Substitutions in a nanobody against a Methyloversatilis HMA domain

The surface this nanobody covered was one face of a helix and the neighboring strand edge of an HMA domain-containing protein from Methyloversatilis. A computed assessment of the interface stood behind every effect on binding described here, so structures and outcomes alike were predictions, never measurements.

Target sequence: MNGPLPADVSGGTAETVVHSRIRIVGLNCPKCVVGLQATLEALPGVRQVAIHVEHGDVDVEHLQACDRERLFDAIEQAGYDAV

Starting nanobody: QVQLVESGGGSVQAGGSLRLSCAASGYTLSDANVGWFRQAPGKEREGVAALFPGLDLTYYADSVKGRFTVSLDNAKNTVYLQMNSLKPEDTALYYCAAYLEAYVYNRRESAFDYWGQGTQVTVSA

The predicted pose of the binder on its target:
Amino acid sequence: MNGPLPADVSGGTAETVVHSRIRIVGLNCPKCVVGLQATLEALPGVRQVAIHVEHGDVDVEHLQACDRERLFDAIEQAGYDAV
Amino acid sequence: QVQLVESGGGSVQAGGSLRLSCAASGYTLSDANVGWFRQAPGKEREGVAALFPGLDLTYYADSVKGRFTVSLDNAKNTVYLQMNSLKPEDTALYYCAAYLEAYVYNRRESAFDYWGQGTQVTVSA
């Protein structure tokens, strides 16, 4: 829902590894995954990106400090719609 | 059941070439994704190259682009890493690794479920 900014998280929660699955629209070529993967992995706190090409799902392993809004922003800046 | 066996490592002078092999049993590599990773002494293991046959993609680390080529021989169920113009910085233990989700693109080593034991490449100045 509404999460604090990563700087507001105390204790071990900013280092907590979470997994997010994000559906995207516009992923219709295999070469496009290379750019999307690079963009997401460049975000601080992103540990791993798995892109399921046939379904347009992006699974992201990330620190809680890198919240879902930052993932969405990066996907949209890469030229896709995150849903 | 999936087993990967690397071979082809050895010692070579800078500028030389080596071809590493990764022979698989228990699964057909054209249905899998295969990566080559390396670890030099005192450094973290890093991805070097990968082949994603179902997606028709290859990946190369910037440090090896233009010098290394990954390929698959379906008949032998073997992936090769051709390493040309070798540099002392390429000295490392080289691993092949695989995961079986053919249409999932992931380059991180933690995605790879099956690993060979590694083959040493040593490049002297």

Numbering runs sequentially along each chain, with no antibody scheme. The target's helix presented P30, K31, V33, V34, Q37 and E41, and its strand ran from R47 to H52, followed by V53 and E54 in a helical turn. The binder's CDR2 set L55 against V53 and L57 against K31 and V34, while CDR3 residues 103 to 110 followed the strand and reached over the helix. Each variant was built on, and compared with, the best design so far, which I call the template.

Judged against the starting template, N106→F with S110→A conferred greatly diminished predicted binding. Both of these CDR3 residues had hydrogen bonded to the target's Q48, and N106 had also rested against Q48 and A50. The variant could not be placed reliably on the target. Losing two polar partners for Q48 or crowding the strand with a ring could have been responsible, but the substitutions were not separated.

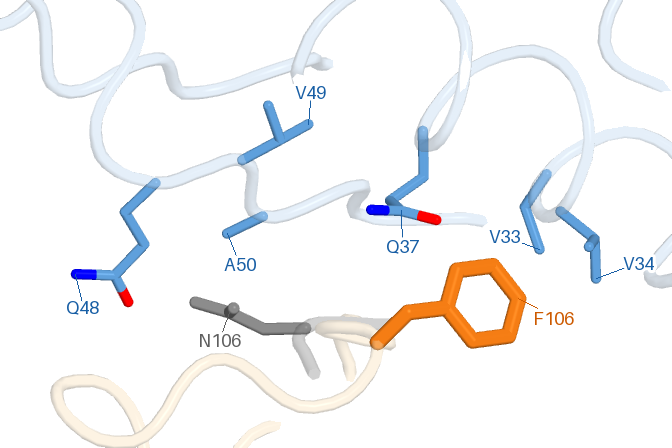
N106→F laid onto the template's pose near Q37, Q48 and A50, with the old side chain gray, the new one orange and target residues blue, as in all the close-ups. Each close-up shows one of several predicted models, with close polar atoms joined by dashes; only those that persist from model to model count as bonds in the text.

Y103→V with R107→K probably left the binder holding the target less tightly. V103 kept the backbone hydrogen bond to the target's V53 but gave up the tyrosine's contact with E54. K107 still touched Q37, trading the arginine's hydrogen bond there for a salt bridge with E41. The new charge pair apparently did not cover the losses, whichever substitution caused the decline.

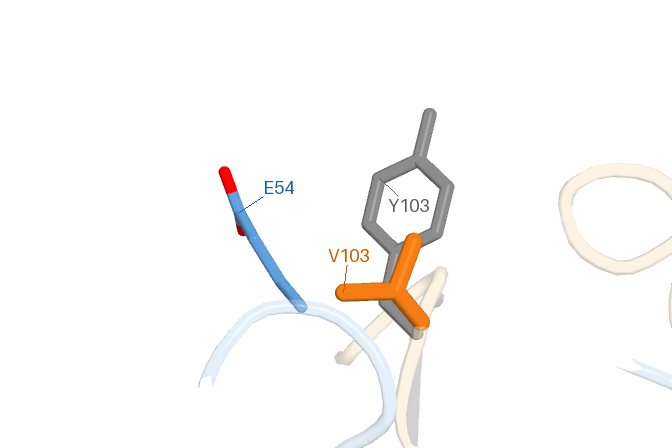
Y103→V beside the target's E54.

With S110→Y, the binder's predicted affinity fell. The serine's hydrogen bond to the target's Q48 gave way to a ring lying against Q48 and bonding to the V49 backbone. The binder's N106 switched its hydrogen bonding from Q48 to Q37 and the V49 backbone, while L57 lost V34 and R107 no longer leaned on Q37. I suspect the larger side chain unsettled its neighbors by more than it contributed.

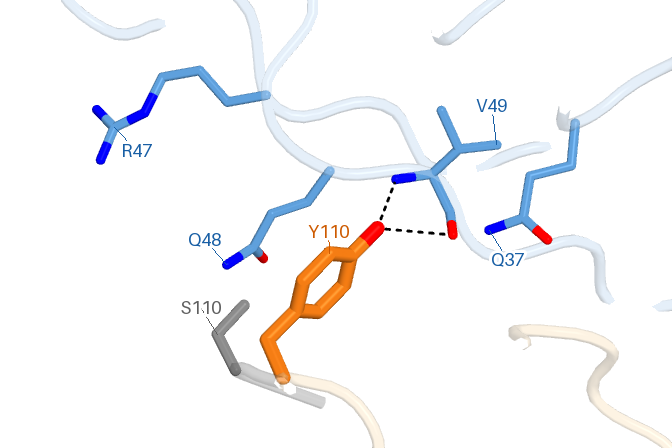
S110→Y with the target's Q37, R47, Q48 and V49.

Edited by Y105→F, the binder was expected to bind about as strongly as before. The tyrosine had lain across V33, V34 and Q37 on the target's helix while its backbone bonded to I51. Phenylalanine preserved all of this and also touched I51, which suggested that the hydroxyl mattered little. The template kept tyrosine.

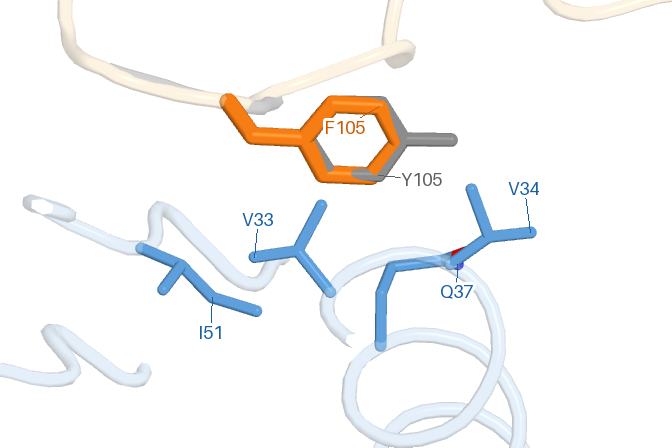
Y105→F among the target's V33, V34, Q37 and I51.

When L55→Y was introduced into CDR2, predicted binding was severely weakened. The leucine had made a nonpolar contact with the target's V53, whereas the tyrosine variant had no dependable pose. A long, rigid aromatic side chain may have fitted poorly where a branched aliphatic one had sat.

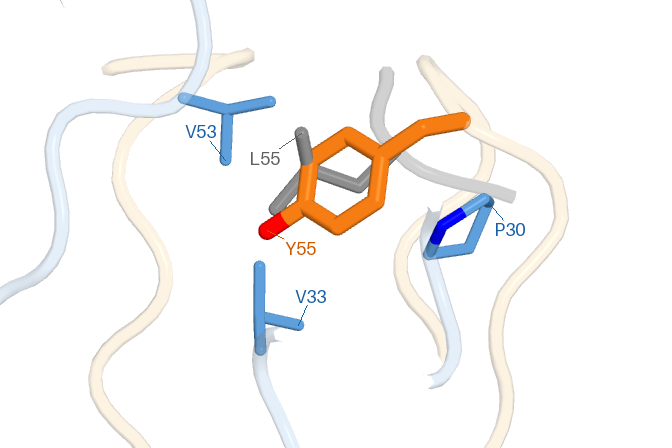
L55→Y near the target's P30, V33 and V53.

So here was the deal with the Y105→E variant: it was predicted to bind worse. The binder adopted a different pose, with E105 making backbone hydrogen bonds to the target's I51 and V53 and another hydrogen bond to H52. The ring's contacts with V33, V34 and Q37 were gone. A carboxylate is a poor cover for valines, and the added polar bonds seemed not to compensate.

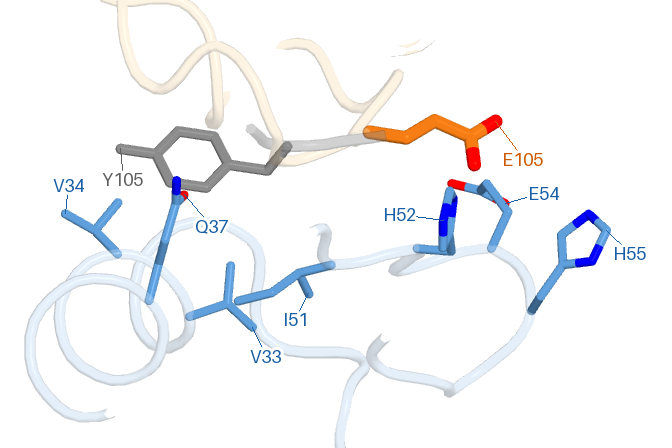
Y105→E with target residues including V33, V34, I51 and H52.

Relative to the template, E101→N conferred diminished binding in the model. Neither side chain at this CDR3 position touched the target consistently, so the contacts did not explain the result. An effect on loop shape or overall charge was possible.

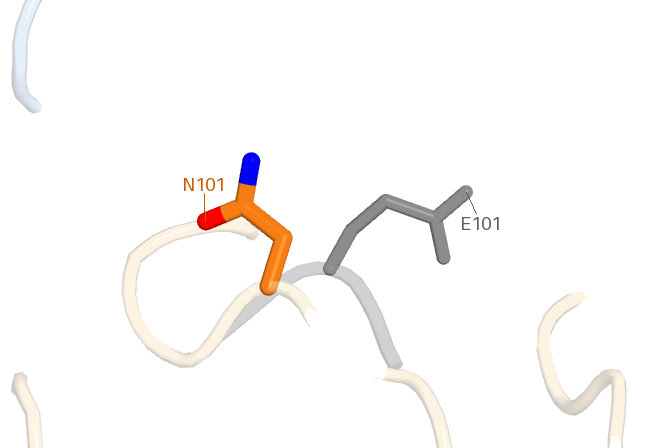
E101→N, with no target residue close enough to be drawn.

R107→P probably left the binder gripping the target more tightly, and this variant became the template. Proline stayed against the target's Q37 but could not make the arginine's hydrogen bond to it. Because proline restricts the backbone, my guess is that it held CDR3 in a suitable shape, which was worth more than that bond.

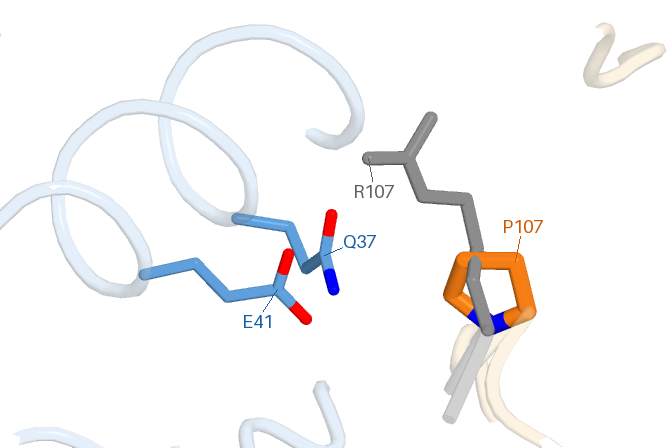
R107→P near the target's Q37 and E41.

Through G54→S and L57→V, both in CDR2, the predicted affinity rose, and the pair was carried forward. The binder's position 54 had no lasting target contact with either residue. In the template L57 had touched P30 and V34, whereas the shorter V57 touched P30 and K31. Over in CDR3, R108 lost its contact with Q48. The loop may have settled better against the start of the helix, but neither substitution could be credited alone.

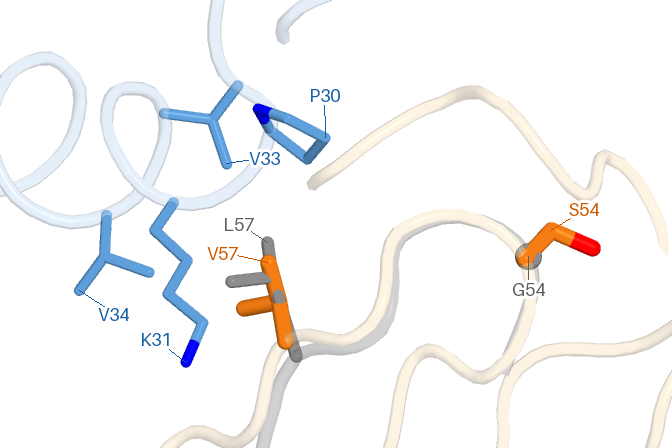
L57→V and G54→S with the target's P30, K31, V33 and V34.

Given Y103→T, the binder was expected to bind about as strongly, and the template stayed as it was. Threonine lost the contact with the target's E54 but retained the backbone hydrogen bond to V53. The main chain therefore looked more important here than the ring.

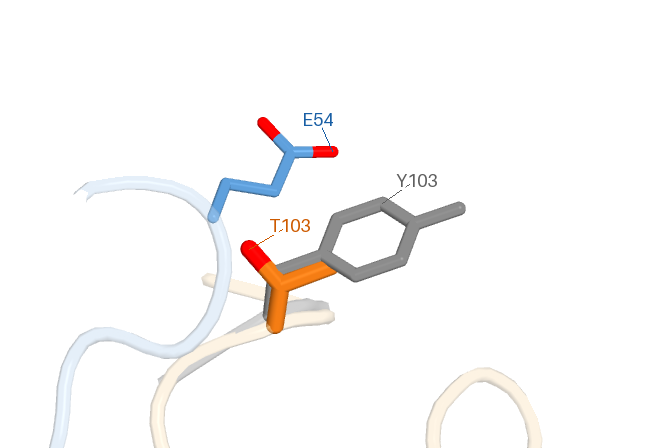
Y103→T next to the target's E54.

When N106→Y and P107→R went into the template, modelled binding was drastically weakened. N106 had bonded to the target's Q48 and nestled against Q48 and A50, with P107 against Q37, but the variant found no trustworthy placement. Arginine at 107 had been compatible with the starting pose, so suspicion fell on the ring at 106. That agreed with the earlier phenylalanine variant, although neither ring was tested alone.

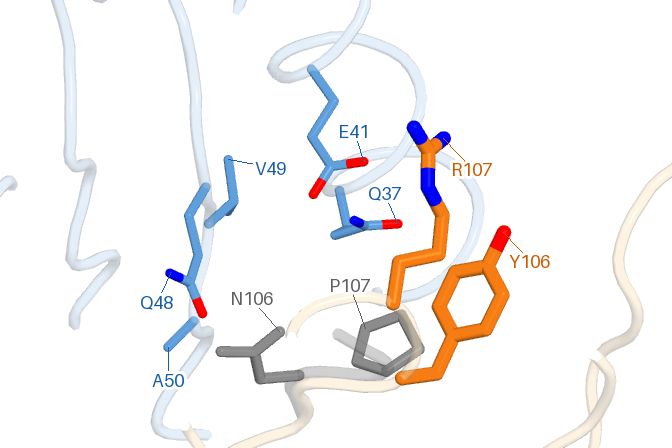
N106→Y and P107→R laid onto the template's pose near the target's Q37, E41, Q48 and A50.

As for the variant with Y105→R and P107→W, it was predicted to bind far worse. It had no convincing pose, so new contacts could not be read. A charged side chain replaced the ring covering the target's V33 and V34, and a bulky indole replaced the compact proline beside Q37. Either could have disrupted the fit.

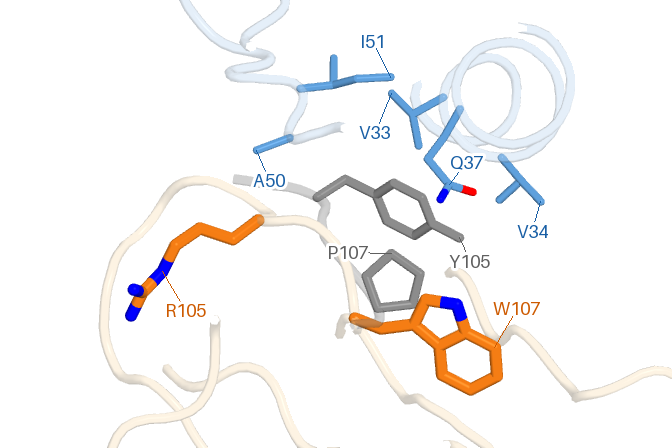
Y105→R and P107→W laid onto the template's pose near the target's V33, V34, Q37 and I51.

Compared with the template, A102→P with R108→Y conferred improved predicted binding, and both were kept. The binder's position 102 made no regular target contact before or after. R108 had by then been lying against E41 in a salt bridge. Y108 instead fitted against E41, Q48 and V49, and hydrogen bonded to Q37, E41 and the V49 backbone, linking helix and strand.

Elsewhere the binder's D56 gained contact and a salt bridge with K31, while V57 lost P30 and S110 lost its bond to Q48. A ring with a polar tip plausibly suited the space between helix and strand, though P102 might also have helped by stiffening the loop.

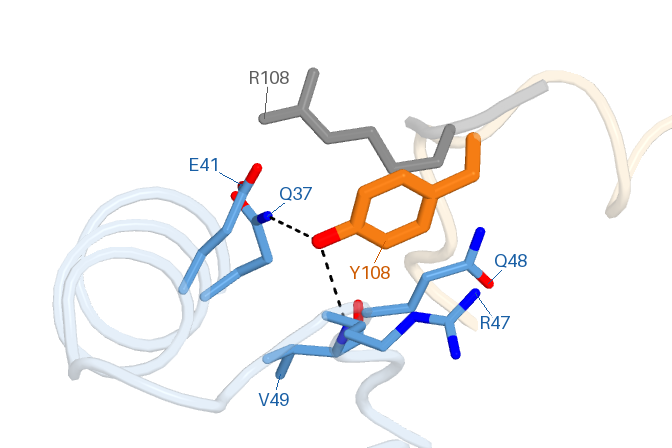
R108→Y with the target's Q37, E41, R47, Q48 and V49.

Y103→S with Y108→N probably left the binder attached less tightly. S103 kept the backbone bond to the target's V53 and lost E54. N108 bonded to E41 and touched Q48 but no longer engaged Q37 or V49. The binder's N106 and S110 regained bonds to Q48 and V57 returned to P30, while D56 and V57 both lost K31. Since threonine had been tolerated at 103, the shortened side chain at 108 was the likelier cause, though it was not isolated.

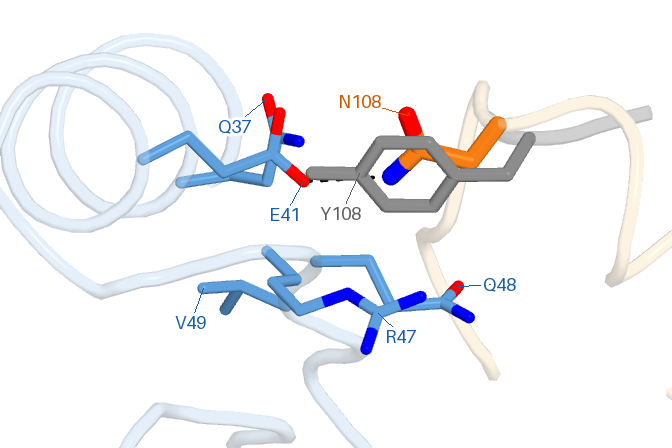
Y108→N with the target's Q37, E41, R47, Q48 and V49.

With Y105→G, the computed affinity fell steeply, and no reliable pose emerged. Glycine could in principle still make the backbone bond to the target's I51, but it offered nothing to cover V33, V34 and Q37, and it would loosen the loop. Alongside the other variants at 105, this pointed to the ring as an anchor.

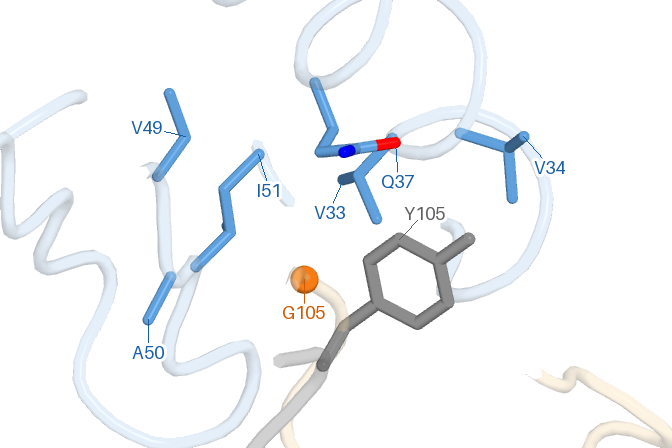
Y105→G near the target's V33, V34, Q37 and I51.

Modified by V104→I and Y105→F, the binder was expected to hold the target about as strongly, so neither was adopted. I104 touched the target's H52 just as valine had, and F105 kept the tyrosine's helix contacts and backbone bond to I51. The binder's V57 lost a contact it had in this template with V34, at no evident cost.

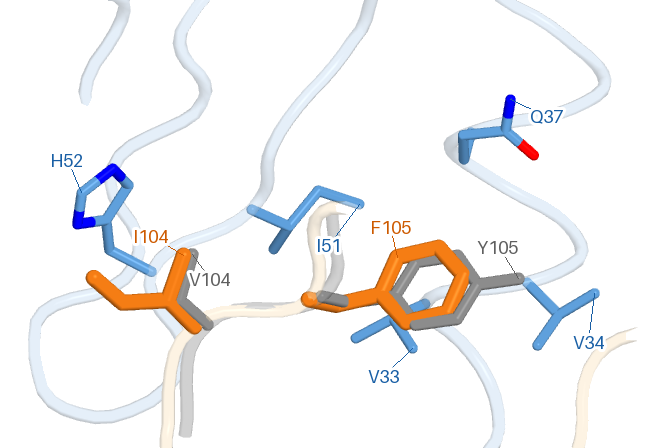
V104→I and Y105→F with the target's V33, V34, Q37, I51 and H52.

When L55→W was introduced, predicted binding was greatly weakened. Tryptophan retained the leucine's contacts with the target's P30 and V53 and added V33, but neighboring D56 and V57 no longer nestled against K31. The extra bulk may have displaced CDR2, which would also fit the tyrosine result at this position. Touching more of the target with one side chain did not ensure a better interface.

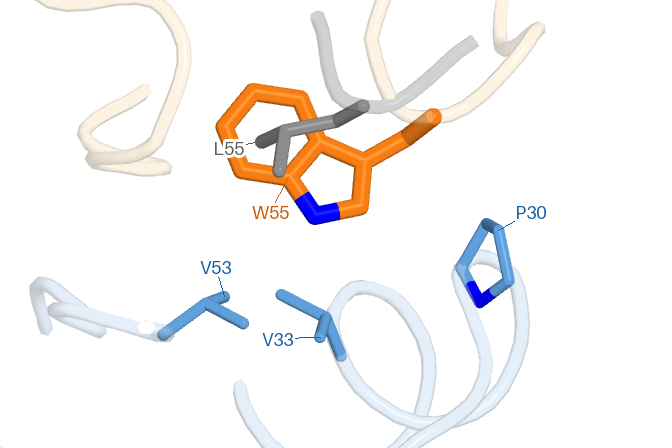
L55→W near the target's P30, V33 and V53.

The story with the D56→E variant was that it was predicted to bind about the same, and aspartate stayed. D56 had rested against the target's K31 and formed a salt bridge, whereas the longer glutamate only grazed it. That charge pair apparently contributed little, as is common for exposed salt bridges.

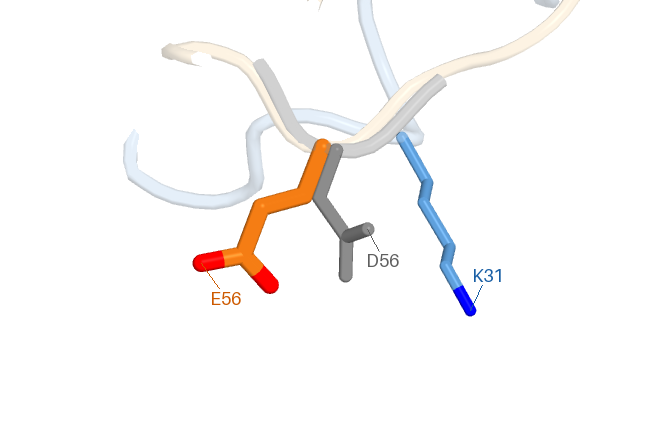
D56→E beside the target's K31.

The best design overall carried G54→S, L57→V, A102→P, R107→P and R108→Y. It was predicted to bind far better than the starting nanobody, with a confidently modelled interface.

Final nanobody: QVQLVESGGGSVQAGGSLRLSCAASGYTLSDANVGWFRQAPGKEREGVAALFPSLDVTYYADSVKGRFTVSLDNAKNTVYLQMNSLKPEDTALYYCAAYLEPYVYNPYESAFDYWGQGTQVTVSA

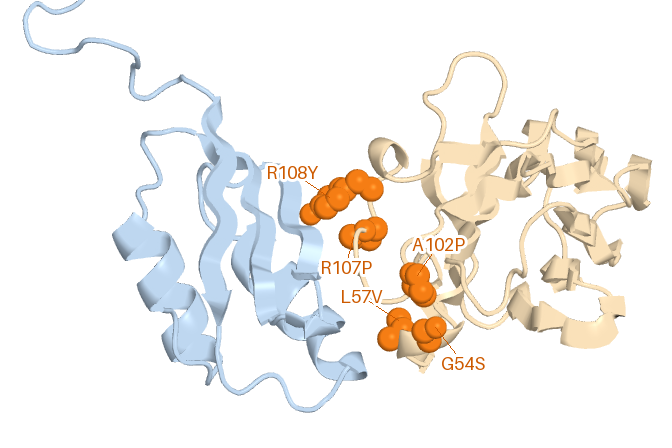
The whole final complex, with the target pale blue, the binder pale orange and side chains that differ from the start as orange spheres.

For this target, the predictions favored an aromatic ring at binder position 105, tyrosine or phenylalanine, covering V33, V34 and Q37. Backbone bonds from 105 to I51 and from 103 to V53 aligned CDR3 with the target, with tyrosine or threonine acceptable at 103 and valine or isoleucine at 104 against H52. Tyrosine at 108 bridged the helix and strand, and the best design paired it with a compact N106 against A50. Proline was favored at 107, and at 102 in combination with Y108. In CDR2, the preference was for leucine at 55 against P30 and V53, and for valine at 57, together with S54, beside K31 and V34. Either acidic residue served at 56.

The predictions argued against glutamate or glycine at 105, large aromatics at 55, tyrosine at 110 and asparagine at 101. From paired substitutions only, they also argued against rings at 106, arginine at 105 with tryptophan at 107, and shortening Y108. Overall they favored side chains that fitted the local shape, since an added hydrogen bond or salt bridge was no guarantee of better predicted binding.